Student: This site offers a partly greasy helical surface with an exposed tryptophan, loop backbone and scattered charges. How does a binder cover the nonpolar parts while satisfying the polar ones?

Tutor: That is the problem posed by our target, a helix-hairpin-helix DNA-binding motif class 1 domain-containing protein from a marine sediment metagenome. All structures and outcomes here are unverified predictions, computed rather than measured.

Student: The target sequence is: MSNELERVSGIGPVSATNLNKAGVKTIEEIAVAKPEDLAWIKGIGIISARKIIENANDLLKLEKNIQLVLDSIKENVIK

The starting binder, a nanobody, is: EVQLVESGGGLVQPGGSLRLSCAASGYSVSDLHHGWYRQAPGKGREFVAAILKNGDTNYADSVKGRFTISRDNSKNTVYLQMNSLRAEDTAVYYCAAKEGILSPLEYWGQGTQVTVSS

Computed backbone of the complex, before any changes:
């Protein structure tokens, strides 16, 4: 819905709410988390924690690559 | 200043029960998140259960339905009730506490040995 963490595959509305209540609010925080720390959150097991960390890292990498391409296009268009 | 002291470990038969205690000092148990970890010989440390400041609990799949984490604010103590014990539950059990789920600061006790053997 409006929760930023739901953009990560494997994080649904309930898990996103539980993460927010526990003070985990950004995809960057998920990306660098230890699986065993996320497993403290109700509804998140150790296997799903590893998966959502992997998915968060993949999402951030994709977004960074897209931004680099967009920046390159902007530079060339001005020329 | 923060200290955690585990107790209640011992030798128990398969199918038996134990209750571990984690006595906290230097803070109120309601002010931190608490968890139990265990480490068997030659293996890495494994998450067992957690109780958050807000009272929410979570468990490793291997212990769900058999273990219950709880706390008693009047005794400033966190508990792990372990039922239906199995040989694979044999490990040193550690109580841990932290201020935030992702906090770089973690507090640990010295551990208590649980041995499940016939």
């Amino acid at each position: 819905m409006s929760n930023e963490l739901e953009r990560v595959s494997g994080i649904g509305p309930v898990s996103a709410t539980n993460l927010n209540k526990a003070g985990v609010k950004t995809i960057e925080e998920i990306a660098v988390a230890k699986p065993e720390d996320l497993a403290w959150i109700k509804g998140i097991g150790i296997i799903s924690a590893r998966k959502i960390i992997e998915n968060a890292n993949d999402l951030l990498k994709l977004e960074k690559n897209i931004q680099l391409v967009l920046d390159s296009i902007k530079e060339n268009v001005i020329k | 200043e923060v200290q955690l002291v585990e107790s209640g470990g011992g030798l128990v038969q398969p199918g038996g029960s134990l209750r571990l205690s984690c006595a906290a000092s230097g803070y109120s148990v309601s002010d931190l998140h608490h968890g139990w970890y265990r480490q068997a010989p030659g293996k890495g440390r494994e998450f067992v259960a957690a109780i958050l400041k807000n009272g929410d609990t979570n468990y490793a799949d291997s212990v769900k339905g058999r273990f219950t984490i709880s706390r008693d604010n009047s005794k400033n103590t966190v508990y792990l009730q372990m039922n239906s014990l199995r040989a694979e539950d044999t490990a040193v059990y550690y109580c841990a506490a932290k201020e935030g789920i992702l906090s770089p600061l973690e507090y640990w006790g010295q551990g208590t040995q649980v041995t499940v053997s016939s």

Numbering is sequential along each chain, with no antibody scheme. Each candidate is compared with the parent sequence, the best design so far.

The binder's Pro104, in CDR3, has no lasting target contact. Does Pro104Arg improve, impair or maintain binding?

Tutor: It is predicted to maintain it. Arginine finds no partner either, and the binder's Ile101 loses the target's Val24 at no apparent cost. Proline stays.

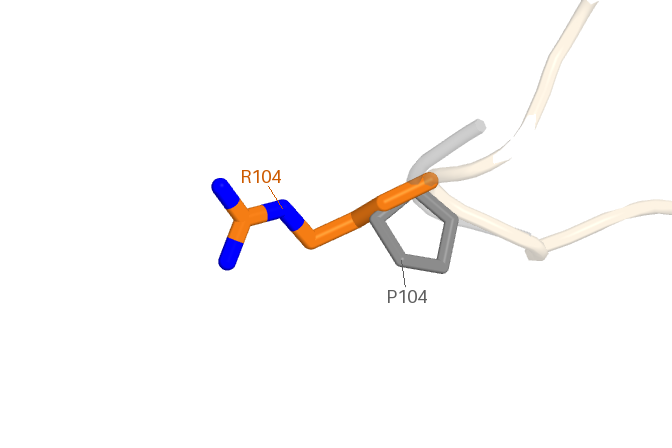
Pro104Arg has no target residue near enough to draw; close-ups show old side chains in gray, new ones in orange and target residues in blue. Each close-up shows one of several predicted models, with close polar atoms joined by dashes; the text counts only contacts that most of the models share.

Student: Asp56, in the binder's CDR2, grazes the target's Asn18. Does Asp56Leu compromise binding?

Tutor: Yes, in the prediction, so it is dropped. Leucine grazes Asn18 too, leaving the loss unexplained by contacts.

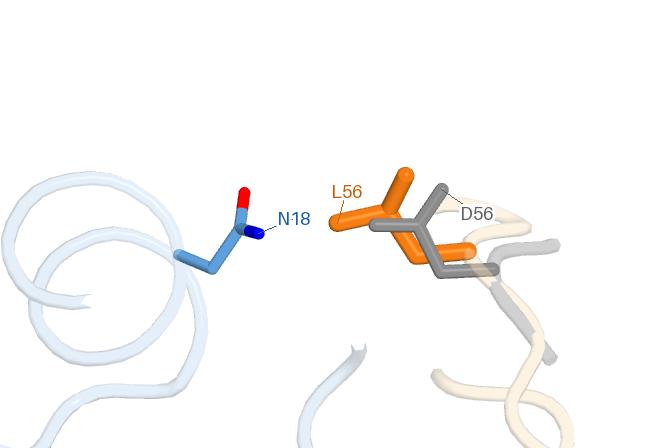
Asp56Leu beside the target's Asn18.

Student: The neighboring Thr57 brushes the target's Lys42. Is binding preserved with Thr57Asp?

Tutor: Preserved and improved, the model suggests. Aspartate forms a salt bridge and a backbone hydrogen bond with Lys42, and the binder's Asn58 gains a hydrogen bond to the target's Gly43 backbone. These additions may help in this setting. The candidate becomes the parent sequence.

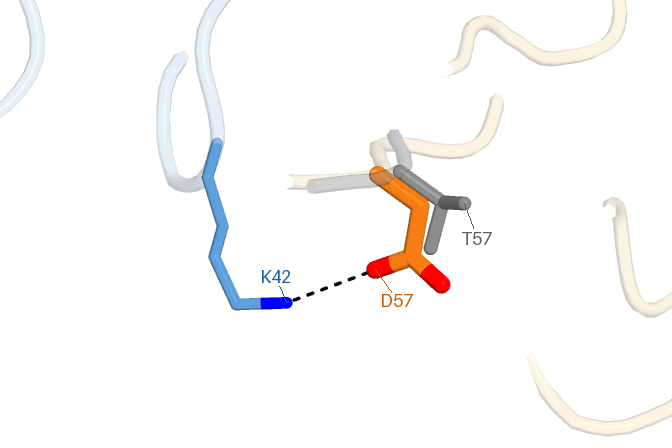
Thr57Asp beside the target's Lys42.

Student: Leu102, in CDR3, rests against the target's Val24, Glu29 and Ala33. How would Leu102Asn change the interaction?

Tutor: It likely wouldn't change it. Asparagine keeps Ala33 and hydrogen-bonds to the Glu29 backbone, perhaps offsetting lost packing. Elsewhere, the binder's Asp56 gains the target's Lys42, while Ile101 leaves the target's Trp40. Leucine stays.

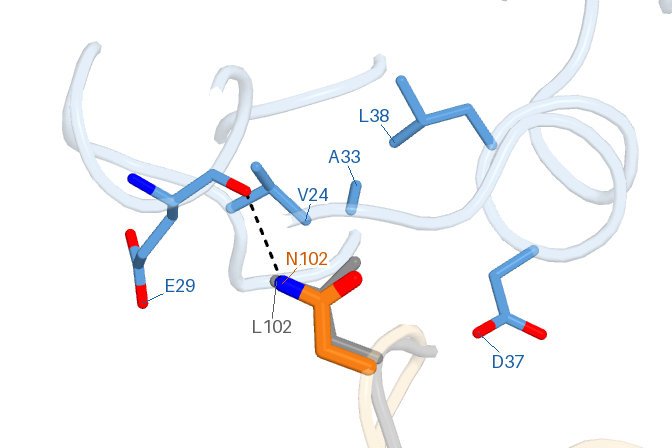
Leu102Asn near the target's Val24, Glu29 and Ala33.

Student: In this parent sequence, CDR2's Asn54 skims the target's Lys21, Asp56 forms a salt bridge with that lysine, and CDR3's Leu105 has no stable contact. Rate Asn54Leu/Asp56His/Leu105Ala for affinity.

Tutor: Strongly negative, most likely, and it is discarded. None of the new residues holds a contact. Despite some added packing elsewhere, the binder's Asp57 and Asn58 lose their recently gained hydrogen bonds. Loosening along CDR2 may contribute, but no single swap can be blamed.

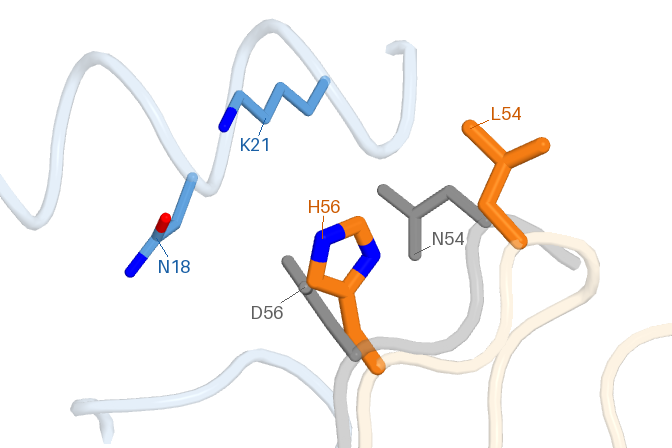
Asp56His and Asn54Leu near the target's Asn18 and Lys21.

Student: The binder's Asn58 hydrogen-bonds to the backbone of the target's Ala39, Ile41, Gly43 and Ile44, and lies against Ile41 and Lys42. Is binding preserved, improved or reduced following Asn58Leu?

Tutor: Greatly reduced, by prediction, with no reliable bound arrangement. Leucine is similar in size but lacks the amide that donates and accepts hydrogen bonds, so it probably leaves that backbone unsatisfied. Asparagine stays.

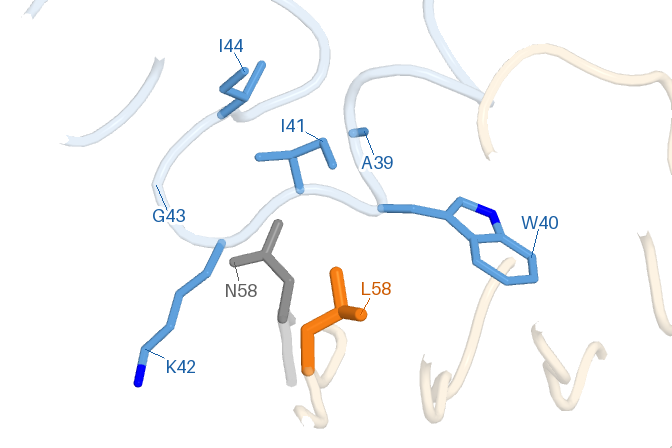
Asn58Leu beside the target's Ala39 through Ile44.

Student: Asp57 has its salt bridge and backbone hydrogen bond to the target's Lys42. What is your estimate for Asp57Tyr?

Tutor: It likely maintains binding. Tyrosine only grazes Lys42, and the bond from the binder's Asn58 to the target's Gly43 disappears. These contacts therefore seem dispensable, and cannot fully explain aspartate's earlier gain. Aspartate stays.

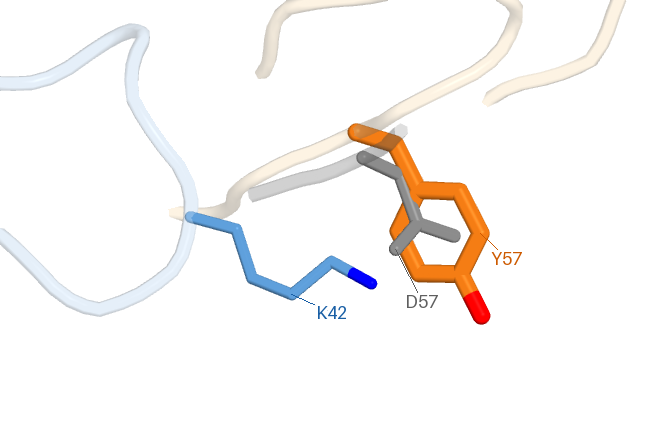
Asp57Tyr beside the target's Lys42.

Student: Asn58 grips the target's backbone. In CDR3, Ala96 brushes the target's Trp40, while Lys98 lies against it and pairs with the target's Asp37. Does Asn58Ile/Ala96Val/Lys98Tyr compromise binding?

Tutor: Yes, severely in the model, which cannot place this binder with confidence. Losing the amide could suffice, judging by Asn58Leu, but the salt-bridging charge is gone too, and the effects are inseparable. None of these swaps is kept.

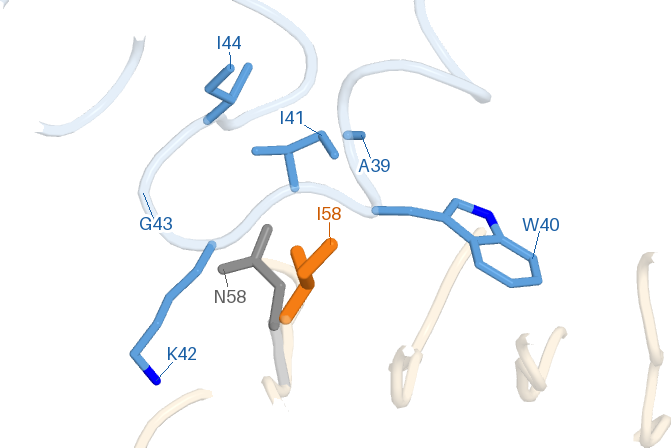
Asn58Ile, with the variant overlaid on the earlier design's pose, beside the target's Ala39 through Ile44.

Student: The binder's Gly35, in CDR1, skims the target's Trp40, and CDR2's Ala50 sits against it. Leu102 covers the target's Val24, Glu29 and Ala33. Is binding preserved with Gly35Ser/Ala50Tyr/Leu102Ile?

Tutor: No, it is expected to fall sharply, and no convincing complex emerges. Enlarging two small residues may crowd out the tryptophan, though the swap at 102 could also contribute. The parent sequence stands.

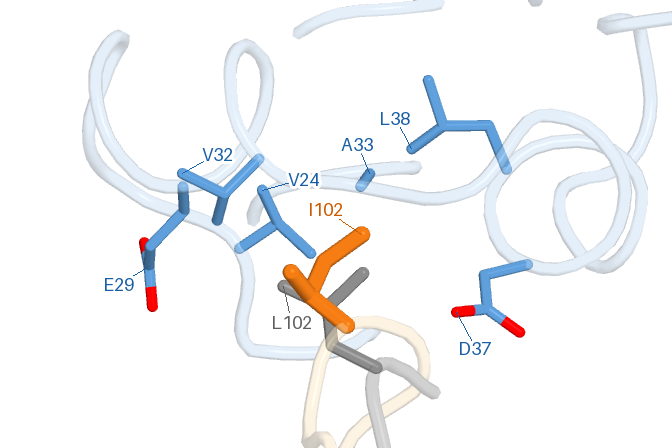
Leu102Ile near the target's Val24, Glu29 and Ala33.

Student: In CDR2, Leu52 contacts the target's Trp40, Asn54 grazes its Lys21, and Asp56 pairs with that lysine. How would Leu52Ile/Asn54Arg/Asp56Leu change the interaction?

Tutor: It would strengthen it, the prediction says, giving a new parent sequence. Ile52 lies against the target's Lys21 and Ala22, Arg54 against Lys21, and Leu56 against Asn18, Lys21 and Lys42. Lysine's hydrocarbon stem can support such packing, and the wider coverage may outweigh losing the salt bridge and the hydrogen bonds to the target's Lys42 and Gly43. Asp56Leu alone fared worse in the starting design, so context matters and the credit belongs to the group.

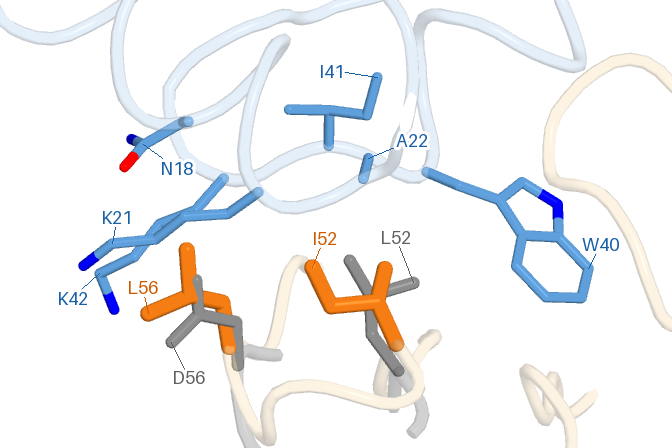
Asp56Leu and Leu52Ile near the target's Asn18, Lys21, Ala22, Trp40 and Lys42.

Student: CDR3's Ile101 now touches the target's Ala22, Trp40 and Ile41. Rate Ile101Val for affinity.

Tutor: Null, most likely. Valine reaches the same partners, suggesting that the smaller branched side chain suffices, and the binder's Leu102 adds the target's Asp37 and Leu38. Isoleucine stays.

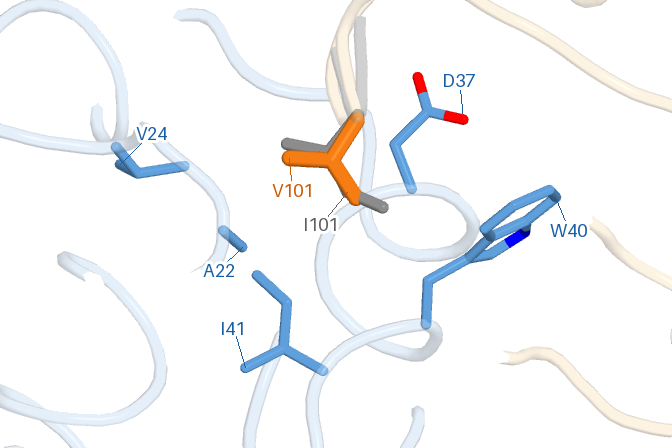
Ile101Val near the target's Ala22, Trp40 and Ile41.

Student: The binder's Leu105 now leans on the target's Trp40. Is binding preserved, improved or reduced following Leu105Ile?

Tutor: Improved, as modelled, and this becomes the parent sequence. Isoleucine also meets Trp40, and the binder's Asn58 regains its bond to the target's Gly43 backbone. Branching nearer the backbone may seat the ring better, though the contacts don't establish that.

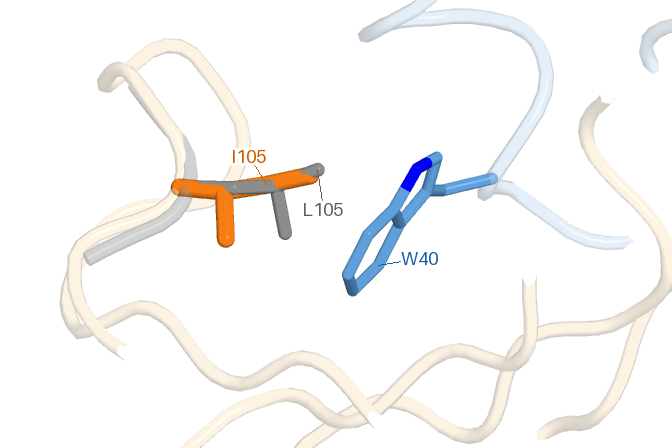
Leu105Ile beside the target's Trp40.

Student: Asp57 still has its salt bridge to the target's Lys42. What is your estimate for the reversal, Asp57Thr?

Tutor: It likely maintains binding, although threonine only brushes Lys42. With the binder's Leu56 also against that lysine, the charge pair may add little. Aspartate stays.

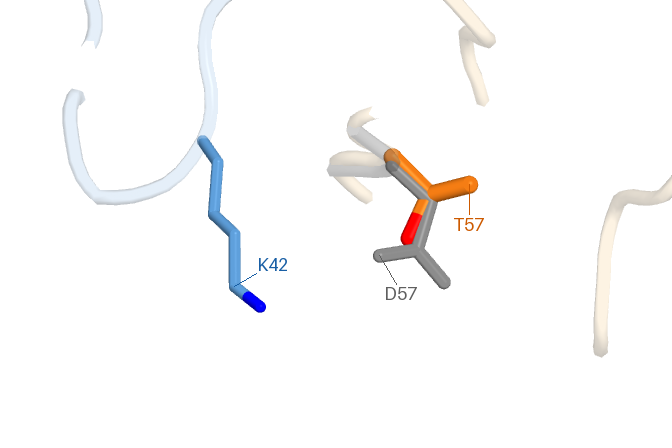
Asp57Thr beside the target's Lys42.

Student: In CDR3, Ile101 contacts the target's Ala22, Trp40 and Ile41, Leu102 covers its Val24, Glu29 and Ala33, and Ser103 skims its Asp37. Does Ile101Val/Leu102Gly/Ser103Lys compromise binding?

Tutor: Yes, predicted binding drops steeply, with no trustworthy placement, and the candidate is dropped. Valine alone was tolerated, which points toward the other swaps or the combination. Glycine removes a side chain and may loosen the loop, while lysine may fit poorly.

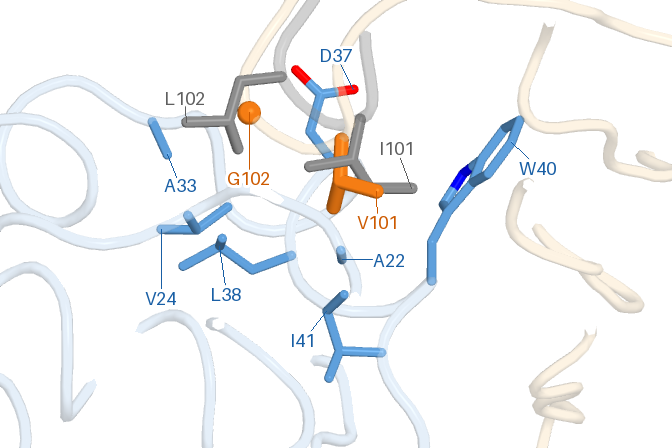
Ile101Val and Leu102Gly near the target's Ala22, Val24, Ala33, Trp40 and Ile41.

Student: Ser28, in CDR1, makes no consistent target contact. Is binding preserved with Ser28Thr?

Tutor: Yes, essentially preserved in the prediction. Threonine makes none either, so its extra methyl probably has nothing to act on. Serine stays.

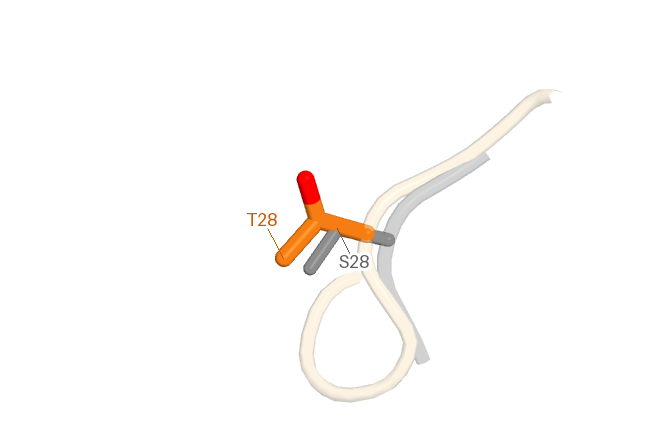
Ser28Thr, with no target residue near enough to draw.

Student: The binder's Arg54 lies against the target's Lys21. How would Arg54Ile change the interaction?

Tutor: It is expected to weaken it, so arginine stays. Isoleucine still meets Lys21, but the binder's Ile52 loses that contact. The shorter, branched side chain may disturb how CDR2 settles around the lysine.

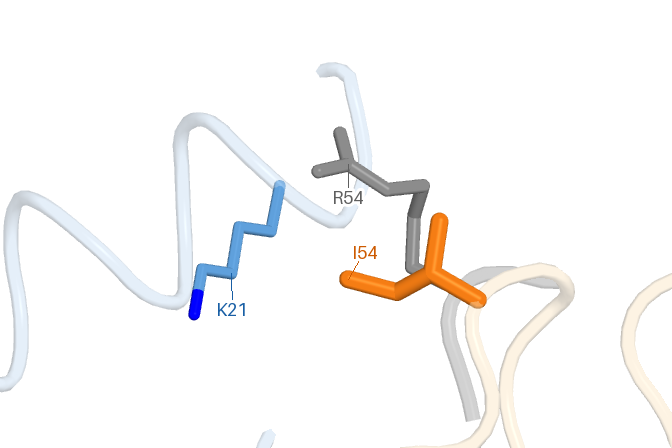
Arg54Ile beside the target's Lys21.

Student: Which design is best overall?

Tutor: The one carrying Leu52Ile/Asn54Arg/Asp56Leu/Thr57Asp/Leu105Ile, with a confidently modelled interface and far better predicted binding than the start: EVQLVESGGGLVQPGGSLRLSCAASGYSVSDLHHGWYRQAPGKGREFVAAIIKRGLDNYADSVKGRFTISRDNSKNTVYLQMNSLRAEDTAVYYCAAKEGILSPIEYWGQGTQVTVSS

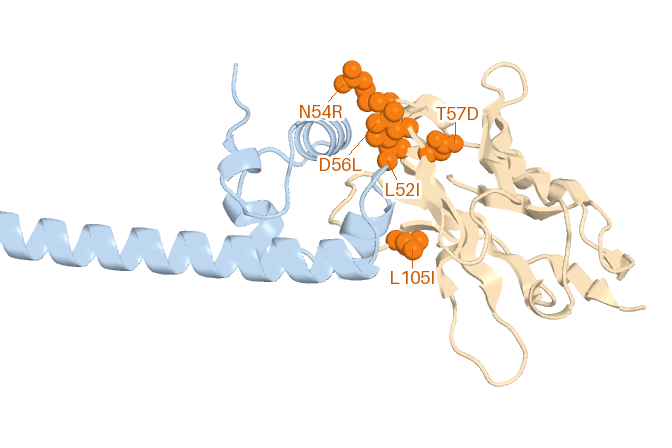
The final complex, with the target in pale blue, the binder in pale orange and side chains that differ from the start as orange spheres.

Student: What does this target want from a binder?

Tutor: The predictions favor enclosing the target's Trp40. The binder does this with His33, Phe47, Ala50, Ile101, Ile105, a hydrogen-bonding Tyr37, and Lys98, which also pairs with the target's Asp37. They favor an amide at binder position 58 to meet the target's backbone from Ala39 to Ile44, and Ile52, Arg54 and Leu56 together around the target's Lys21.

Binder position 101 accepts isoleucine or valine, and 102 leucine or asparagine, while the acid at 57 looks optional in the final design. Avoid nonpolar replacements at 58 and isoleucine at 54. Added bulk at 35 and 50, tyrosine at 98 and glycine at 102 also deserve caution, although each appears only within a combination of swaps.